Engineer: The target is a NIPSNAP family protein from Roseobacteraceae: MIIELRKYRLKPGRREDFIQFFETTNRRVLRDAGMKVFGPMRDLEDPDVVHWARAFESLEHRETVKEAFYNGPVWA

The starting antibody Fv, numbered sequentially along each chain, is: VH: EVQLVESGGGLVQPGGSLRLSCAASGYTFSSHPMHWVRQAPGKGLEWVGMILIRSGTTRFNPNFKDRFTISADTSKNTAYLQMNSLRAEDTAVYYCATNDGLDPQLIYWGQGTLVTVSS VL: DIQMTQSPSSLSASVGDRVTITCKSSQSLSSGSAPLMTLAWYQQKPGKAPKLLIYWAMVLQSGVPSRFSGSGSGTDFTLTISSLQPEDFATYYCQQLLSVPFTFGQGTKVEIK

In silico complex, binder last:
């Protein structure tokens, strides 16, 4: 399993809106593209920061997902 | 520190050819796609195309109708834009750019190299 | 191909003003998908390469001041500068990242009065 760690910053006051949108929309799209998704997790000290990760079975799997992104829409 | 450095720009006559290079350092070259973006003088940005380094898969803006090709040499950490049958409207600054991780937004850009197509 | 149309083409504003730039796509960038992965905003100063400001329509790139924000979904997206600073004199571009070719808007030039 290969993991790609992400640290996203939102404008002040928008972190919870981002988390809600992530949970209601983005998680499913990423999962349908073949990824496992971890988080989103709130940063303890910075109220504007979210941590999350996407995981792939292998480097080859990650390349397959990359090619799908660049062949056209990967989401339904 | 990620660095992208374009080279190979210059003056060329209509109908001529030119190969641009994009030398990459500070990251694992094969882990990220390489994009080419151009900007004609006083105009906006135009996406030219990209290459997935590991597979060699390329994608192009259809405006370039087989005149341009993109390749990479992993032993030199360098991507190339081959431009053939050049026209005056191809005069532009050409940038290479790449992303961070899987996300396709362009975070790292070179300084650009100027291509001038003129008689 | 997805066309991206920005408005206004240019604007003049004073330091401290709130500035809003819009970007419209010819197709929805969110057809039941995660529209956040499909739109980015860039700043470009004369003689320089573009600099990424916003990705996923609303996420700030590292090092970008919090006066910049992005919003929108579907076909309508906005970039807002909440309090314009002298260093914000630049041209701004949106880019769709849903499908190849990854088209840019035509740009919006922001001039400081």
């Amino acid at each position: 399993m290969i993991i790609e760690l992400r640290k996203y910053r939102l404008k002040p006051g928008r972190r919870e809106d981002f988390i809600q949108f992530f949970e209601t929309t983005n998680r499913r799209v990423l999962r349908d593209a073949g990824m496992k998704v971890f988080g989103p997790m709130r940063d303890l000290e910075d109220p504007d920061v979210v941590h999350w990760a996407r995981a792939f079975e292998s480097l080859e799997h990650r390349e397959t997902v990359k090619e799908a992104f660049y062949n056209g829409p990967v989401w339904a | 520190e990620v660095q992208l450095v374009e080279s190979g720009g210059g003056l060329v006559q209509p109908g001529g050819s030119l190969r641009l290079s994009c030398a990459a350092s500070g990251y694992t070259f094969s882990s990220h796609p390489m994009h080419w973006v151009r900007q004609a003088p006083g105009k906006g940005l135009e996406w030219v195309g990209m290459i997935l380094i590991r597979s060699g898969t390329t994608r192009f803006n259809p405006n370039f109708k087989d005149r341009f090709t993109i390749s990479a040499d992993t032993s030199k950490n360098t991507a190339y834009l081959q431009m053939n049958s050049l026209r005056a409207e191809d005069t532009a600054v050409y940038y290479c750019a790449t992303n961070d991780g899987l996300d396709p937004q362009l975070i790292y850009w070179g300084q650009g190299t100027l291509v001038t197509v003129s008689s | 191909d997805i066309q991206m149309t920005q408005s206004p083409s240019s604007l003049s504003a004073s330091v401290g003003d709130r500035v809003t730039i819009t970007c419209k796509s010819s197709q929805s960038l969110s057809s039941g998908s995660a529209p956040l992965m499909t739109l980015a905003w860039y700043q470009q100063k004369p003689g320089k390469a573009p600099k990424l400001l916003i990705y996923w329509a609303m996420v700030l790139q590292s090092g970008v001041p919090s006066r910049f924000s992005g919003s929108g979904s579907g076909t309508d997206f906005t970039l807002t500068i909440s309090s314009l600073q002298p260093e914000d004199f630049a041209t701004y571009y949106c880019q769709q990242l849903l499908s190849v070719p990854f088209t840019f808007g035509q740009g919006t030039k922001v001039e400081i009065k």

Analyst: All structures and binding changes here are computed predictions, not experimental observations.

Engineer: What does light-chain F102M in CDR-L3 do?

Analyst: It is predicted to be tolerated, and the template stays. Phenylalanine rests against target Y70, whereas methionine meets target W75 in a shifted pose. Hydrophobic contacts gained and lost elsewhere may roughly balance.

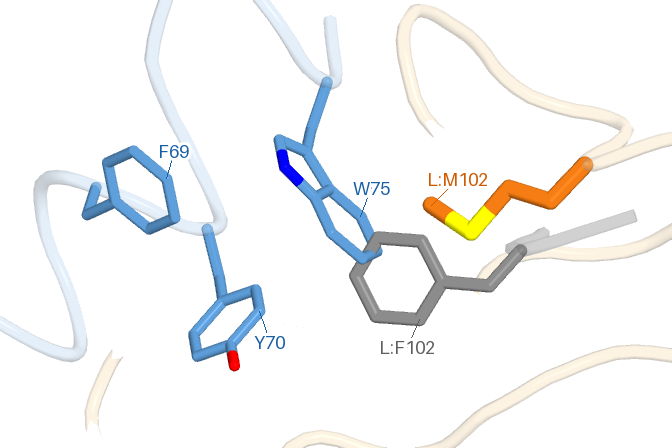
Light-chain F102M near target F69, Y70 and W75, with the old side chain gray, the new one orange and target residues blue. The close-ups each come from a single predicted structure, whose polar contacts are dashed; only those that persist from model to model count as bonds in the text.

Engineer: And light-chain L36D with L97V?

Analyst: Predicted binding is about the same, so neither is kept. In CDR-L1, leucine grazes target N26 and aspartate grazes target F21, while position 97 makes no lasting contact either way. Both seem peripheral here, although heavy-chain D103 loses its bonds to target R6 and Y8.

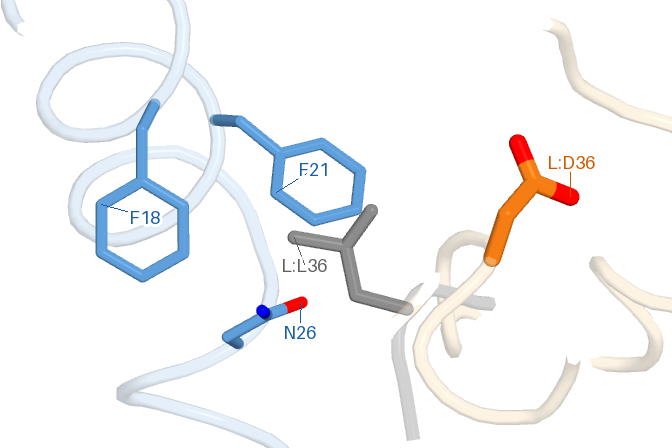
Light-chain L36D beside target F18, F21 and N26.

Engineer: How about light-chain Y55P with F102V?

Analyst: That design is a poorer predicted binder and is dropped. In the template, framework Y55 lies against target Y8, and light-chain F102 against target Y70. The variant cannot be placed reliably, so its contacts are unknown. Removing both aromatic rings may cost too much packing, or proline may distort the framework.

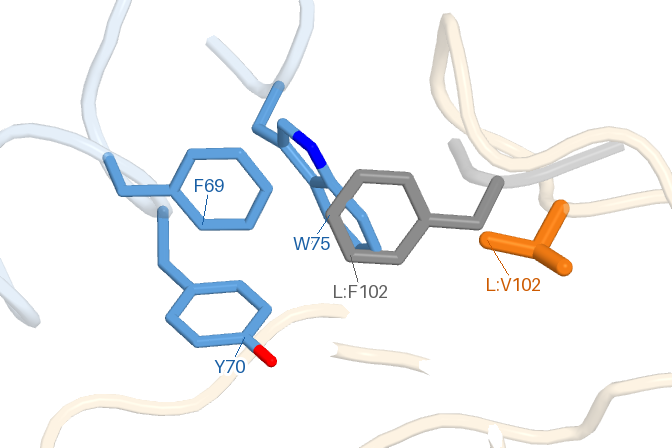
Light-chain F102V with target F69, Y70 and W75.

Engineer: What happens with heavy-chain R54Y and D103E?

Analyst: Together they are predicted to weaken binding, so the template stands. Tyrosine in CDR-H2 still touches target E63 but cannot form arginine's salt bridge. In CDR-H3, aspartate pairs with target R6 and R54 and hydrogen-bonds to target Y8; glutamate retains only the bridge to target R54. Its extra length may fit poorly, though either substitution could be responsible.

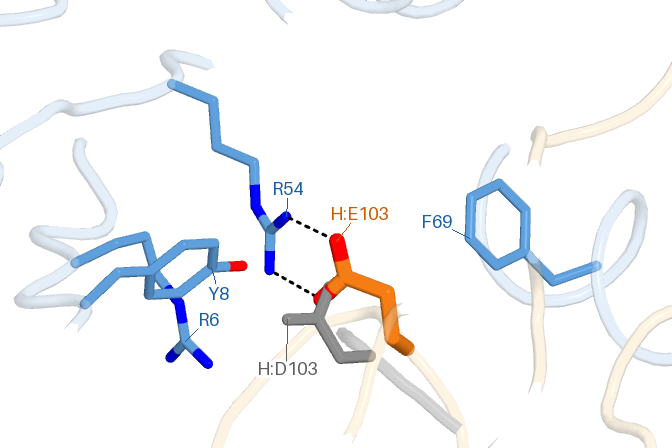
Heavy-chain D103E among target R6, Y8, R54 and F69.

Engineer: What about heavy-chain L102S with light-chain L98A?

Analyst: This is a better predicted binder and becomes the template. The CDR-H3 leucine packs against target M35, R54, F56 and K66, with a backbone hydrogen bond to target E4. Serine hydrogen-bonds to target E4 and R6, and through its backbone to target R54 and K66. A small hydroxyl plausibly suits these charged surroundings. Light-chain A98 gives up leucine's contact with target W75, and the two effects cannot be separated.

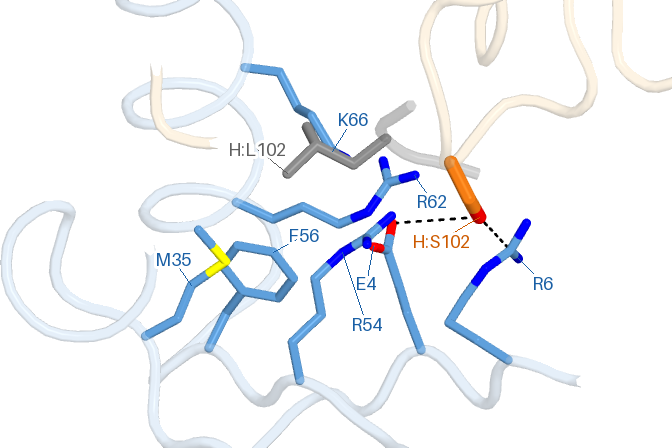
Heavy-chain L102S amid target E4, R6, M35, R54, F56, R62 and K66.

Engineer: Does heavy-chain L52P change anything?

Analyst: It is predicted to be harmful and is discarded. This CDR-H2 leucine lies against target E67 and Y70, while proline touches target E67 and N71. Heavy-chain M50 also leaves target Y70, and heavy-chain T57 loses its hydrogen bond to target E67. Leucine probably helps cover the tyrosine and seat the loop.

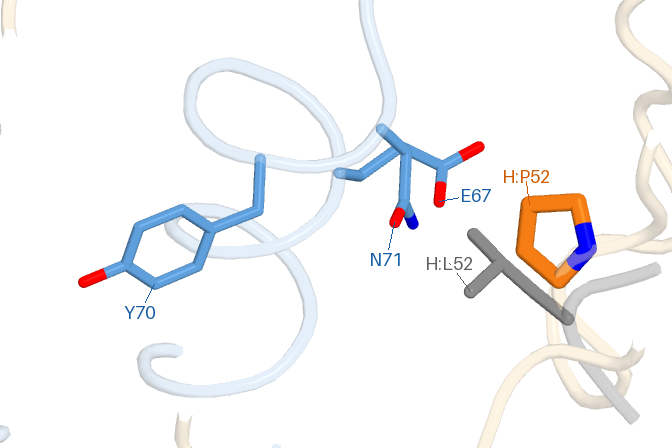
Heavy-chain L52P next to target E67, Y70 and N71.

Engineer: And heavy-chain R59K with S102P?

Analyst: The pair is predicted to be severely damaging and is not kept. R59 only brushes target Y70 and N71, whereas S102 bonds to target E4, R6, R54 and K66. No dependable pose emerges for the variant. Proline lacks both a hydroxyl and a backbone NH, which could dismantle that network, but the lysine may contribute too.

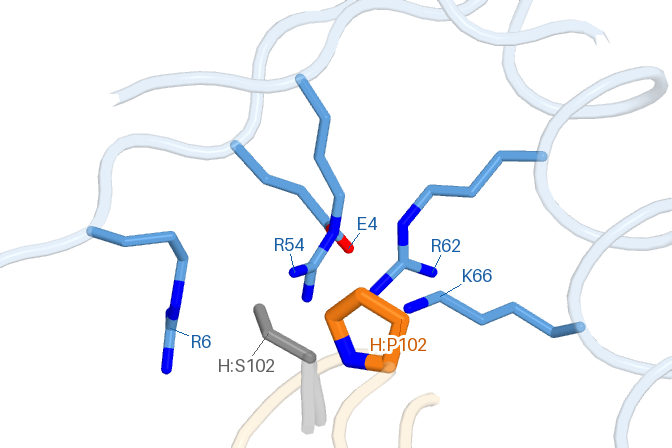
Heavy-chain S102P laid onto the template's pose, with target E4, R6, R54, R62 and K66.

Engineer: How does heavy-chain R54K with light-chain S33R fare?

Analyst: It is predicted to strengthen binding and becomes the template. Lysine preserves arginine's packing and salt bridge with target E63. In CDR-L1, serine has no stable contact and arginine just reaches target W75. Heavy-chain R59 also settles against target N71, but these small differences do not clearly explain the gain.

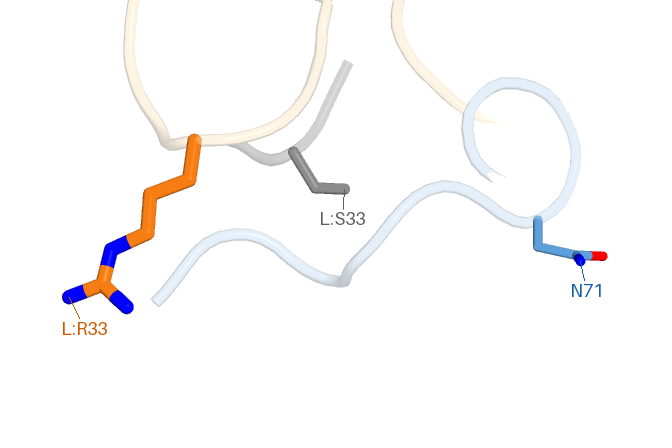
Light-chain S33R with target N71.

Engineer: What does heavy-chain P33D do?

Analyst: It is predicted to be advantageous, and the template now includes it. The CDR-H1 proline hardly touches target Y70, while aspartate forms a salt bridge with target K66. That pairing apparently outweighs sitting near the like-charged target E63 and losing the bridge between that glutamate and heavy-chain K54.

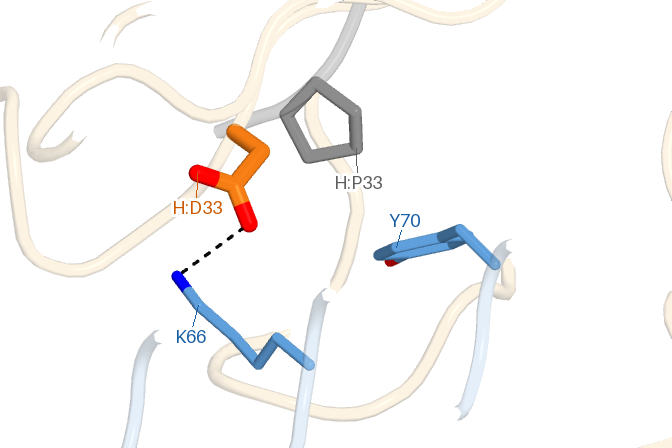
Heavy-chain P33D near target K66 and Y70.

Engineer: And heavy-chain T57S with I107V?

Analyst: They are predicted to be harmless, with no gain, so the template is unchanged. Serine keeps threonine's hydrogen bond to target E67 but loses the packing against it, suggesting that the hydroxyl matters more than the methyl. Neither residue at position 107 engages the target steadily.

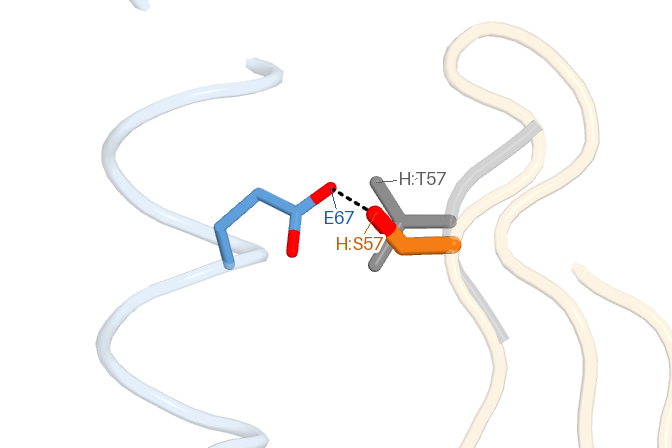
Heavy-chain T57S beside target E67.

Engineer: What about heavy-chain N99D with light-chain A34P?

Analyst: Predicted binding weakens, and both are dropped. Aspartate in CDR-H3 retains asparagine's hydrogen bond to target Y70. In CDR-L1, alanine skims target V29, while proline packs against target V29, L30 and F69. However, heavy-chain S102 loses its backbone bond to target E4 and its packing on target K66. The added charge or the stiffer loop may unsettle CDR-H3.

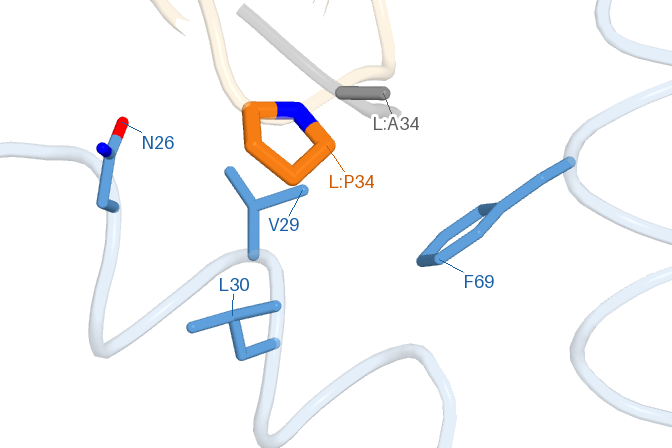
Light-chain A34P with target N26, V29, L30 and F69.

Engineer: How do heavy-chain S30N and D103F do?

Analyst: They give a poorer predicted binder, so the template stays. Position 30 loses a faint contact with target R62. Phenylalanine lies against target R6, W52 and R54, but forfeits aspartate's salt bridges and its hydrogen bond to target Y8. Taken with D103E, this suggests the arginines favor a short acidic partner, though neither substitution appears alone.

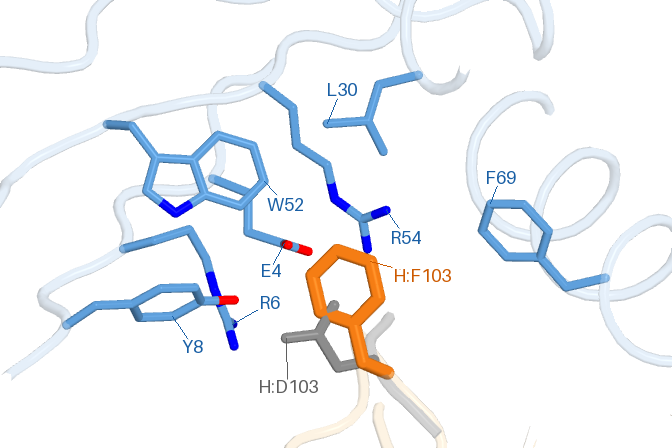
Heavy-chain D103F among target E4, R6, Y8, L30, W52, R54 and F69.

Engineer: And light-chain L60G?

Analyst: It is predicted to be damaging and is left out. Glycine in CDR-L2 keeps the backbone-to-backbone hydrogen bond with target R9, but loses leucine's packing against target R9 and L10. The side chain probably shields and steadies this pairing with the target strand.

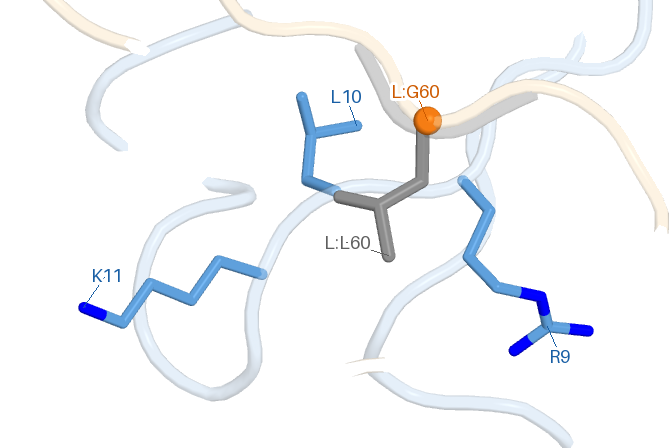
Light-chain L60G alongside target R9, L10 and K11.

Engineer: What does heavy-chain T57S do alongside light-chain L36M?

Analyst: The combination is predicted to be neutral and is not carried forward. Serine again holds the hydrogen bond to target E67. Methionine, like leucine, rests against target F21 and N26, so the two seem interchangeable there.

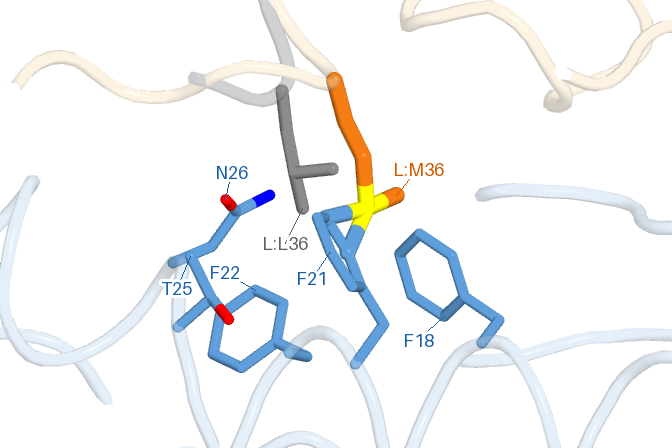
Light-chain L36M near target F18, F21, F22, T25 and N26.

Engineer: And heavy-chain R59H with light-chain S31I?

Analyst: They are predicted to weaken binding greatly, and the template stands. Histidine keeps arginine's hydrogen bond to target N71, and isoleucine reaches target P73 where serine has no steady partner. Backbone bonds from heavy-chain S31 to target R62 and heavy-chain S102 to target E4 disappear, but others form, so the contacts do not explain so large a drop.

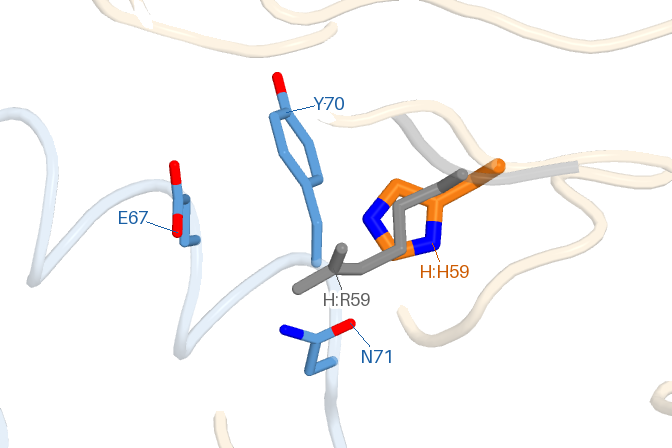
Heavy-chain R59H with target E67, Y70 and N71.

Engineer: Which design is best overall?

Analyst: The template carrying heavy-chain P33D, R54K and L102S with light-chain S33R and L98A. It is a far better predicted binder than the start, with a confidently modelled interface: VH: EVQLVESGGGLVQPGGSLRLSCAASGYTFSSHDMHWVRQAPGKGLEWVGMILIKSGTTRFNPNFKDRFTISADTSKNTAYLQMNSLRAEDTAVYYCATNDGSDPQLIYWGQGTLVTVSS VL: DIQMTQSPSSLSASVGDRVTITCKSSQSLSSGRAPLMTLAWYQQKPGKAPKLLIYWAMVLQSGVPSRFSGSGSGTDFTLTISSLQPEDFATYYCQQLASVPFTFGQGTKVEIK

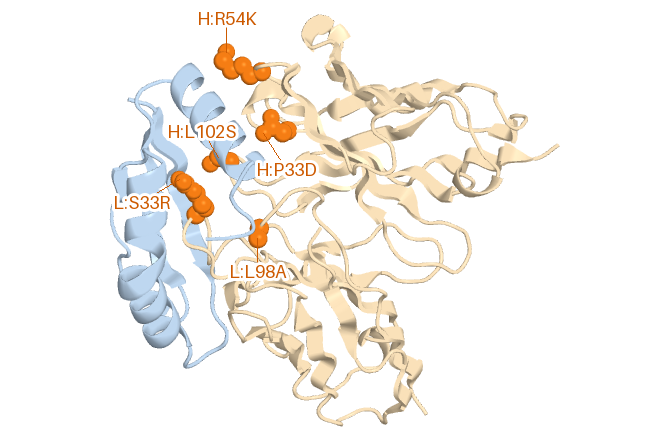
The final complex, with the target pale blue, the binder pale orange and side chains that differ from the start as orange spheres.

Engineer: What does this target want from a binder?

Analyst: The predictions favor small polar and acidic residues facing its charged patch: heavy-chain S102 at target E4 and R54, heavy-chain D103 at target R6 and R54, and heavy-chain D33 at target K66. They favor leucine at heavy-chain 52, over target Y70, and at light-chain 60, beside target R9 and L10. Either serine or threonine at heavy-chain 57 serves target E67. Light-chain Y55 and W56 supply modelled aromatic packing around target Y8, though neither is varied alone.

The predictions argue against proline at heavy-chain 52 and glycine at light-chain 60. On the less certain evidence of paired substitutions, they also disfavor proline at heavy-chain 102 or light-chain 55, and replacing heavy-chain D103 or R59.